A tryptophan flanked by lysines, an arginine and isoleucines was the most distinctive residue of the site on the target, a DUF4258 domain-containing protein from Methanomicrobia. A 65-residue minibinder was altered against it in steps, each made on the best design so far, called the template. All structures and changes in binding described here were computed, and none was measured.

Target sequence: MSNKIKVIITRHAVERLFERRPTWYRKISGEIVANIIVNVIRSGKCLERKKRRGDDEEVSMRFSTSKYTICCTKVNDDTLIVTTIMNTKGMTEEYKMAIKLYSIESPYRGVTFIVSNPAKEIERWMREWAQRDMEKQAVLER

Starting binder: MRYRLELERDGRRLRYELEFPASSDEDQAFADRLIEVIVRAFRSGNPSDDDLIEALVDSLRSRFQ

In silico complex, binder last:
Amino acid sequence: MSNKIKVIITRHAVERLFERRPTWYRKISGEIVANIIVNVIRSGKCLERKKRRGDDEEVSMRFSTSKYTICCTKVNDDTLIVTTIMNTKGMTEEYKMAIKLYSIESPYRGVTFIVSNPAKEIERWMREWAQRDMEKQAVLER
Amino acid sequence: MRYRLELERDGRRLRYELEFPASSDEDQAFADRLIEVIVRAFRSGNPSDDDLIEALVDSLRSRFQ
């Protein structure tokens, strides 16, 4: 396993974070968002799933703390793509049982994470999410 | 590196003592930014920010271990 792991955060993952925690908007920077995300990867219980699509194999990993579950695609031995974020309380009973029976401690506890996204890119996604949320709230209040 | 957070507002009290190995100037600057957000969130007095404070404290502990 590499001592350095590249992490690529998707727009969708950032949107999901702020859907779950809308009051965090304007209180944290993109750098802090990235740090919160990699902390779950570093410290969470891990489940890995392999899925075959023809000759290709897709590897996904889920990292769960008591509060958050982060879904990743494992691109290779040194690169993860963060695809989404969920509240752990909202996971199915089947998932909660799988964590209890089959999870391991994160294999990334001792590695250095390199987040490929510039903080300004994450902050742009945060602003775009906030604009859409503001428009949504205005419609609901009508 | 050693951080002591002792904050009090309206009967609420936040006390953390965090001790880390020596680290770079960059790590100290990042830790200082996290602490600034923690302090601001605590001083706002909004209970909905307790989850944020917890996440940031956890980030300090995890990042420097």

The binder's first helix lay against target E31, I32 and N35. Its second ran from target R21, W24, K27 and K67 past I36 to N39 and R42.

Step 1 made the binder replacements F30M+L52F. F30, on the first helix, had rested on target E31, I32 and N35, and L52, on the second, on target W24, K27 and I28. The variant was a far poorer predicted binder. It could not be placed reliably on the target, perhaps because a rigid ring did not fit the leucine's space, though this step alone could not separate the replacements.

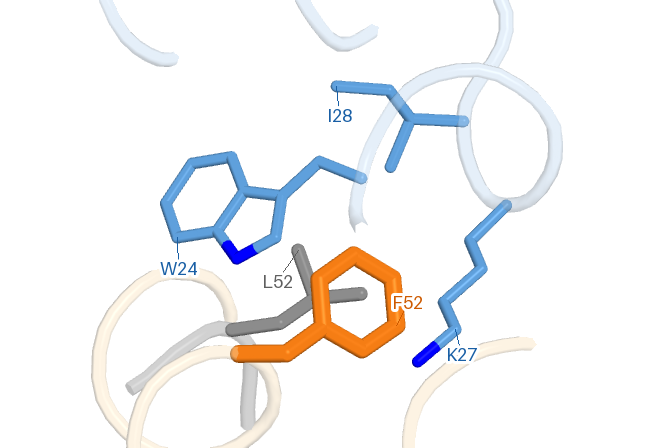
Binder L52F beside target W24, K27 and I28, with the old side chain gray, the new one orange and target residues blue. These views use one predicted model apiece and draw its polar contacts as dashes; only those that persist from model to model count as bonds in the text.

Step 2 paired the same methionine with a longer acid, F30M+D49E. Binder D49, on the second helix, had lain against target K27 and formed a salt bridge with it. The pair was predicted to diminish binding. No dependable pose emerged, and since the charge was preserved, side-chain length may have mattered.

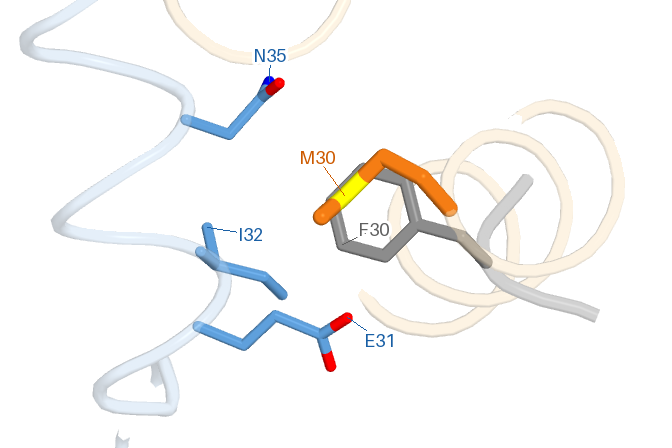
Binder F30M with target E31, I32 and N35.

Step 3 tested F30M alone, removing the ring from target E31, I32 and N35. Predicted binding was about the same, and the starting design remained the template. M30 kept E31 and N35 but lost I32, while binder S59 moved its hydrogen bond from target N35 to N39. This tolerance pointed to L52F and D49E as the likely causes of the earlier losses.

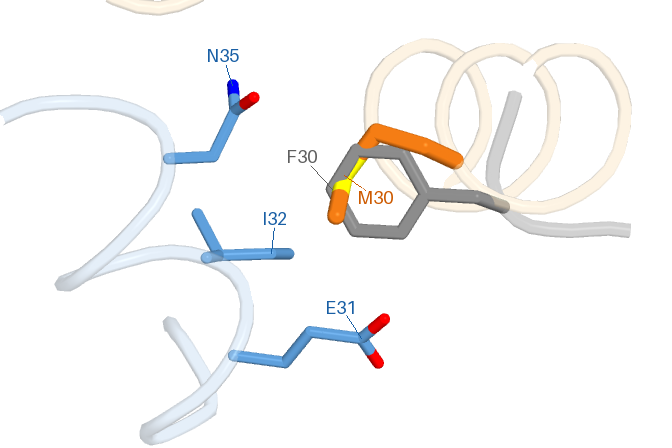
The single binder replacement F30M against target E31, I32 and N35.

Step 4 was L34Y, at a first-helix leucine that had leaned on target I32. The result was a poorer predicted binder. Y34 held I32 and added a hydrogen bond to target N35, but binder S59 lost its own bond to N35, and binder D51 lost its salt bridge to target R21. The larger ring may have shifted the second helix.

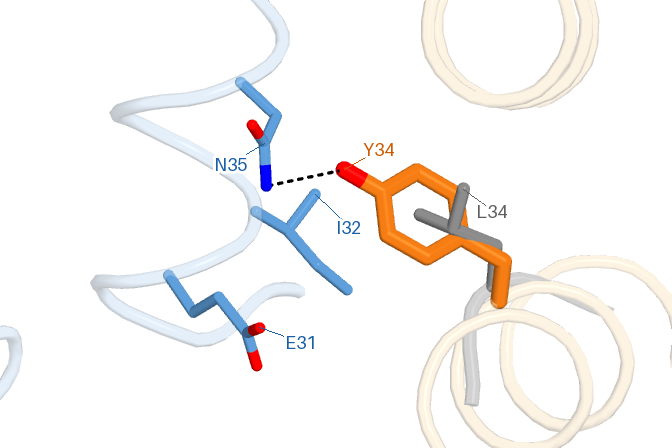
Binder L34Y near target E31, I32 and N35.

Step 5, L52Y+E54K, changed the leucine against target W24, K27 and I28 and a second-helix glutamate that had paired with target K67. It was predicted to diminish binding greatly, and the binder's position became uncertain. Crowding by the ring and repulsion between the lysines were both plausible causes.

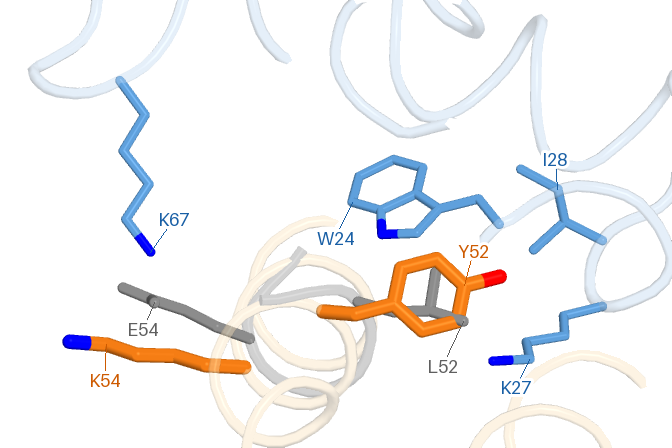
Binder L52Y+E54K, superimposed on the earlier pose, with target W24, K27, I28 and K67.

Step 6 introduced D49H at the aspartate that had paired with target K27. This was a far poorer predicted binder, with no trustworthy pose. Histidine is bulkier and usually uncharged, so together with D49E the result suggested that a short acid suited this spot.

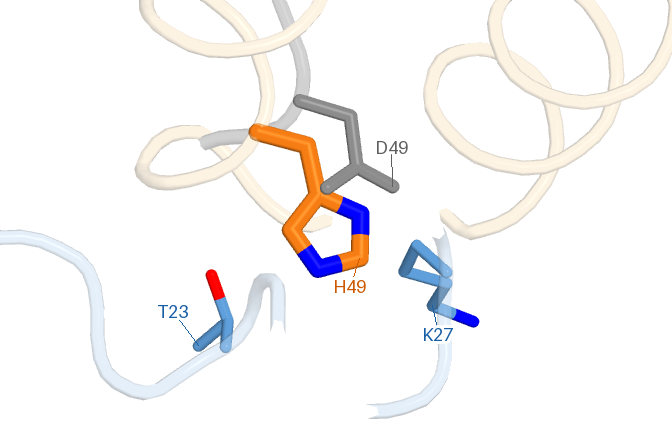
Binder D49H beside target T23 and K27.

Step 7 made R33K on the first helix, where the arginine had formed a salt bridge with target E31. Predicted binding was essentially unchanged, and the template kept its arginine. Lysine made the same bridge, so either positive group apparently served.

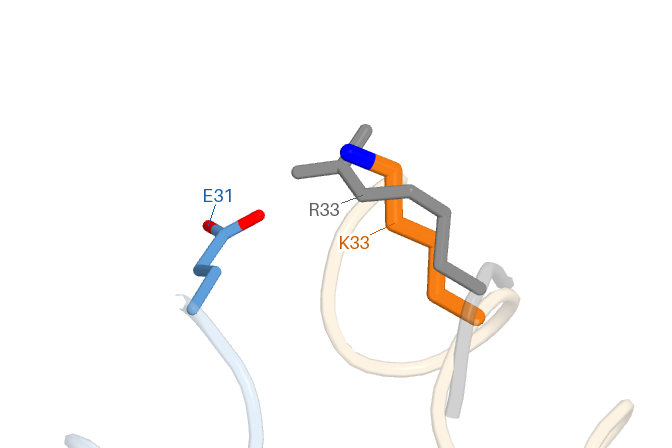
Binder R33K opposite target E31.

Step 8 combined D51E+S59V on the second helix. D51 had formed salt bridges with target R21 and K67, and S59 a hydrogen bond with target N35. The pair was predicted to boost binding and became the template. E51 kept R21 and gave up K67, but now lay against target W24 and hydrogen-bonded to Y68. V59 nestled against target N35, I36 and N39. The longer acid probably reached farther into the site while valine added nonpolar contact, but neither was tested alone.

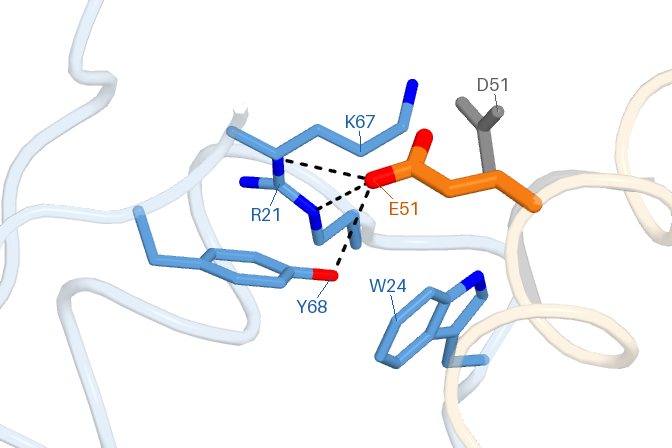
Binder D51E among target R21, W24, K67 and Y68.

Step 9 enlarged a residue on each helix with V37W+A55M. In the new template, V37 had only grazed target K27, I28 and I32, and A55 had only grazed W24 and Y68. A much poorer predicted binder resulted. W37 pressed against the residues valine had skirted, and M55 against target I36 and Y68. These added contacts did not explain the loss, although the bulk may have hindered the helices from seating.

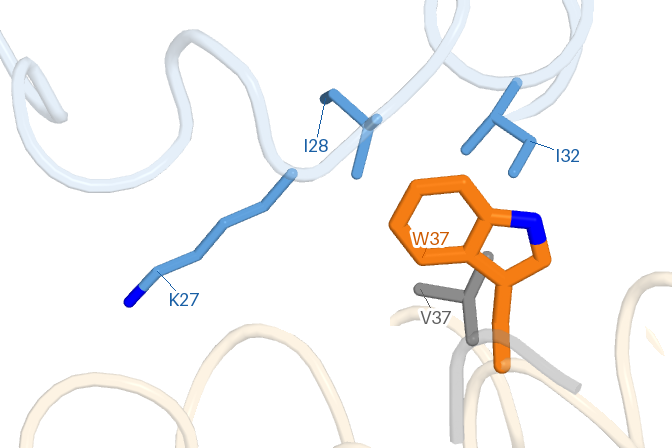
Binder V37W with target K27, I28 and I32.

Step 10 was L52M+R63N. L52 had sat against target W24, K27 and I28, while R63, near the end of the second helix, had brushed N35 and R42. Predicted binding stayed about level, and neither replacement was kept. M52 preserved the leucine's contacts, perhaps because a flexible chain could adopt a similar shape. N63 hydrogen-bonded to target N35 and R42, while binder V59 lost contact with target N39.

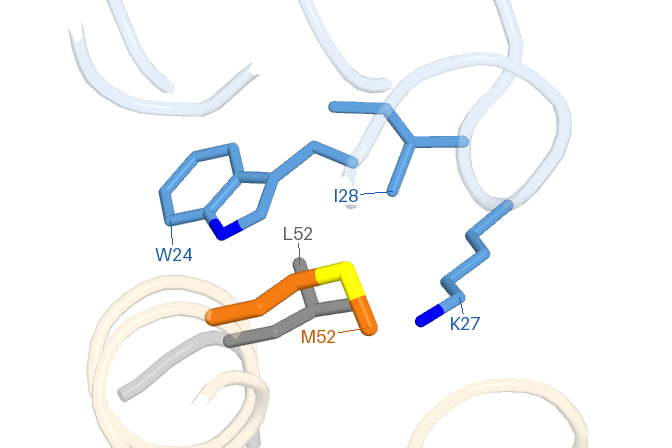
Binder L52M against target W24, K27 and I28.

Step 11 placed S48E at the start of the second helix, where serine had made only glancing contact with target T23 and W24. The variant was neither a better nor a poorer predicted binder and was set aside. Glutamate stayed just as peripheral, apparently finding no partner for its charge.

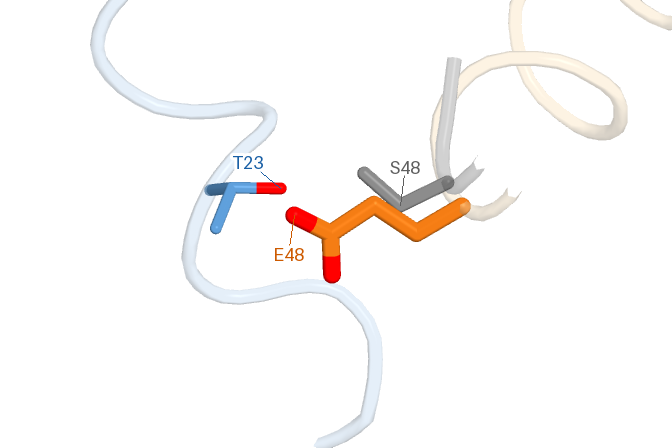
Binder S48E near target T23.

Step 12, L52M+A55Y, revisited the leucine on target W24, K27 and I28 and the alanine just within reach of W24 and Y68. It was predicted to diminish binding sharply. Y55 lay against target I36, K67 and Y68, M52 lost I28, and binder V37 settled onto target I32. Because L52M had been tolerated in step 10, bulk at position 55 was the likelier cause, consistent with step 9.

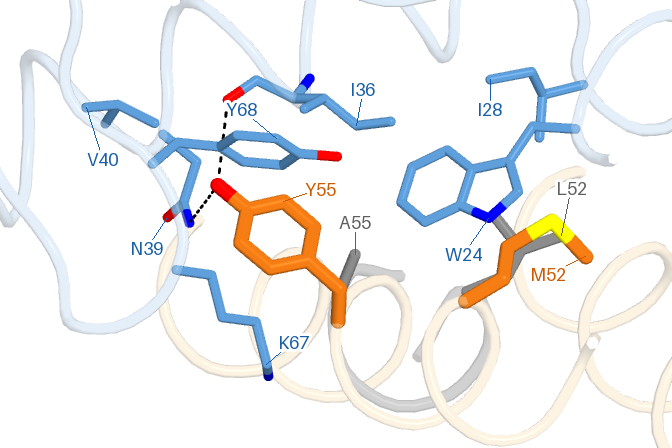
Binder L52M+A55Y amid target W24, I28, I36, N39, V40, K67 and Y68.

Step 13 made L56Y in the middle of the second helix, where leucine had rested on target I36. The variant was a far poorer predicted binder and had no reliable placement. This nonpolar contact probably left little room for a large ring with a polar tip.

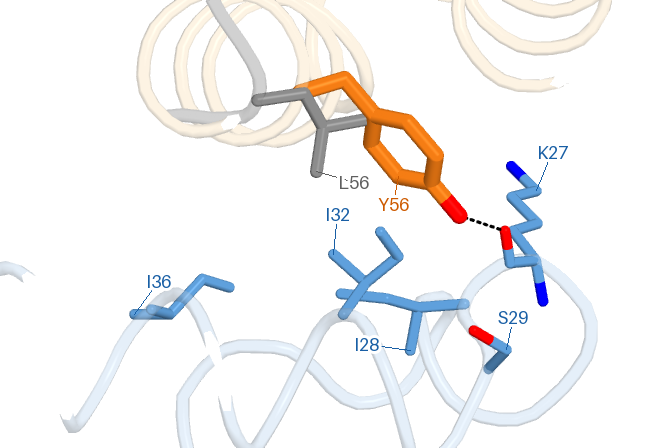
Binder L56Y with target K27, I28, S29, I32 and I36.

Step 14 tried A41V+D58E. A41, on the first helix, had lacked any consistent target contact, and D58, on the second, had scarcely reached target N39. Predicted binding hardly moved, so the template stood. V41 skimmed target K27, E58 remained marginal at N39, and binder R40 gained a hydrogen bond to the K27 backbone. Both positions seemed too peripheral for such modest changes to matter.

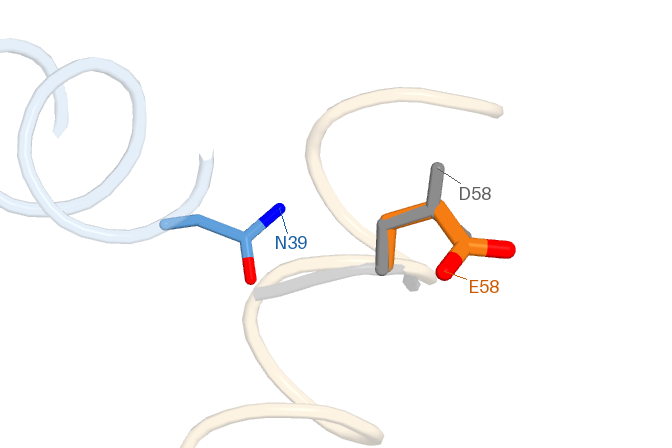
Binder D58E beside target N39.

Step 15 was R33N+S62Y. R33 had paired with target E31, and S62, late in the second helix, had hydrogen-bonded to target N39 and R42. The variant was a comparable predicted binder and was not carried forward. N33 lost the salt bridge and only brushed target I32. Y62 traded the hydrogen bonds for packing on N39, which also gained a backbone hydrogen bond with binder D58. Either the lost bonds contributed little or the new contacts offset them.

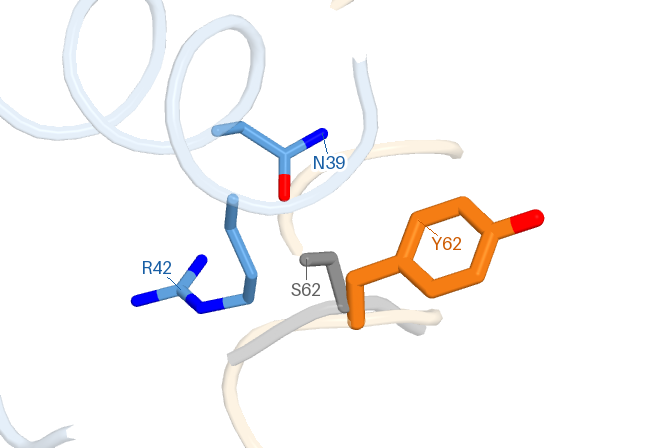
Binder S62Y with target N39 and R42.

Step 16, R33N+L52V, again replaced the partner of target E31 and also shortened the leucine on target W24, K27 and I28. The pair was predicted to diminish binding severely, leaving the pose unresolved. As R33N had been tolerated in step 15, suspicion fell on valine, which is shorter than leucine and less suited to a helix.

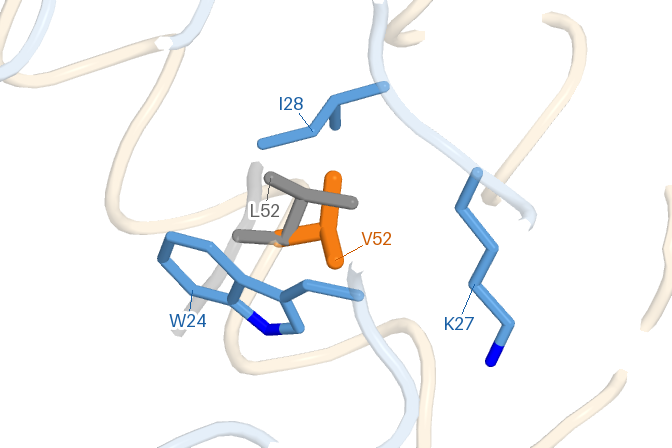
Binder L52V near target W24, K27 and I28.

Step 17 combined L34E+L52I, at the leucines that had contacted target I32 and the W24, K27 and I28 patch, respectively. This gave a far poorer predicted binder that could not be positioned with confidence. A charge against I32 could have been costly, as could isoleucine's branching close to the backbone, and the effects could not be separated.

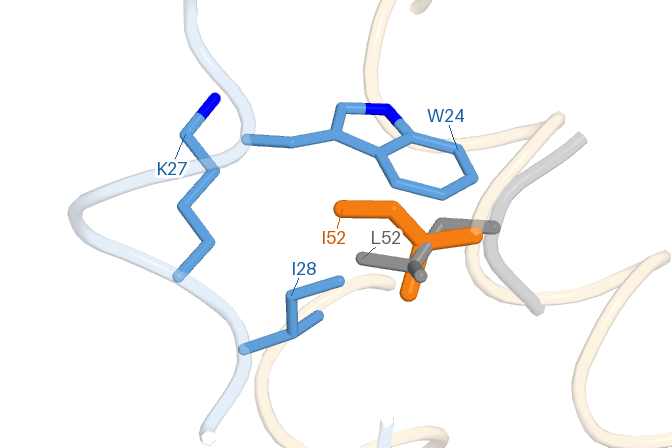
Binder L52I beside target W24, K27 and I28.

Step 18 made P21E in the binder's second strand, where proline had made no sustained contact with the target. The variant was a better predicted binder and became the template. E21 had no steady contact either, so the interface did not explain the gain. Removing proline may have steadied the strand by restoring a backbone amide hydrogen, or the added negative charge may have suited the basic site from a distance.

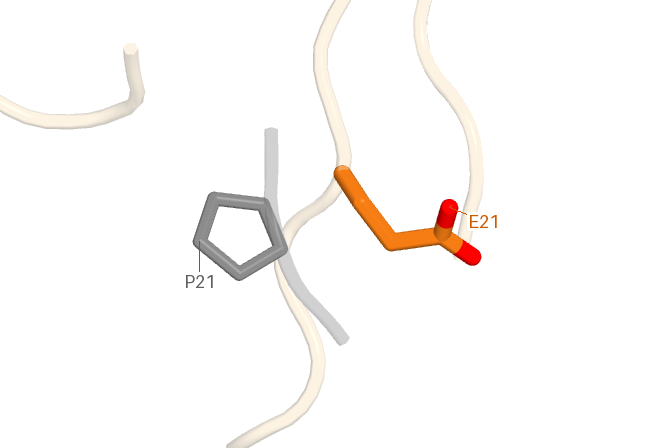
Binder P21E with the old and new designs superimposed and no target residue near enough to be drawn.

The best design overall carried P21E+D51E+S59V. It was a far better predicted binder than the start, and its interface was modelled with confidence.

Final binder: MRYRLELERDGRRLRYELEFEASSDEDQAFADRLIEVIVRAFRSGNPSDDELIEALVDVLRSRFQ

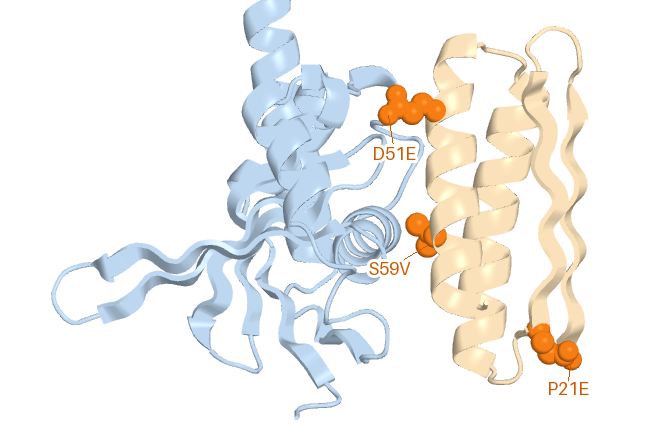
The whole final complex, with the target pale blue, the binder pale orange and the side chains that differ from the start as orange spheres.

The predictions favored a second helix with compact nonpolar side chains at the center of the interface: binder L52 against target W24, K27 and I28, L56 against I36, and V59 against N35, I36 and N39. Beside these they favored acids facing the target's basic residues, with a short aspartate at binder 49 for K27, glutamate at 51 for R21 and Y68, and probably glutamate at 54 for K67. The benefit of E51 and V59 was seen only as a pair. On the first helix, leucine at 34 suited target I32, and away from the interface glutamate was preferred to proline at 21.

Binder positions 30, 33, 62 and 63 accepted other side chains without a predicted gain. The predictions disfavored tyrosine at 34 or 56 and histidine at 49. With less certainty, since these came in pairs, they also disfavored rings or beta-branched residues at 52, glutamate at 34 or 49, lysine at 54, and large side chains at 37 or 55, even where the added bulk made new contacts.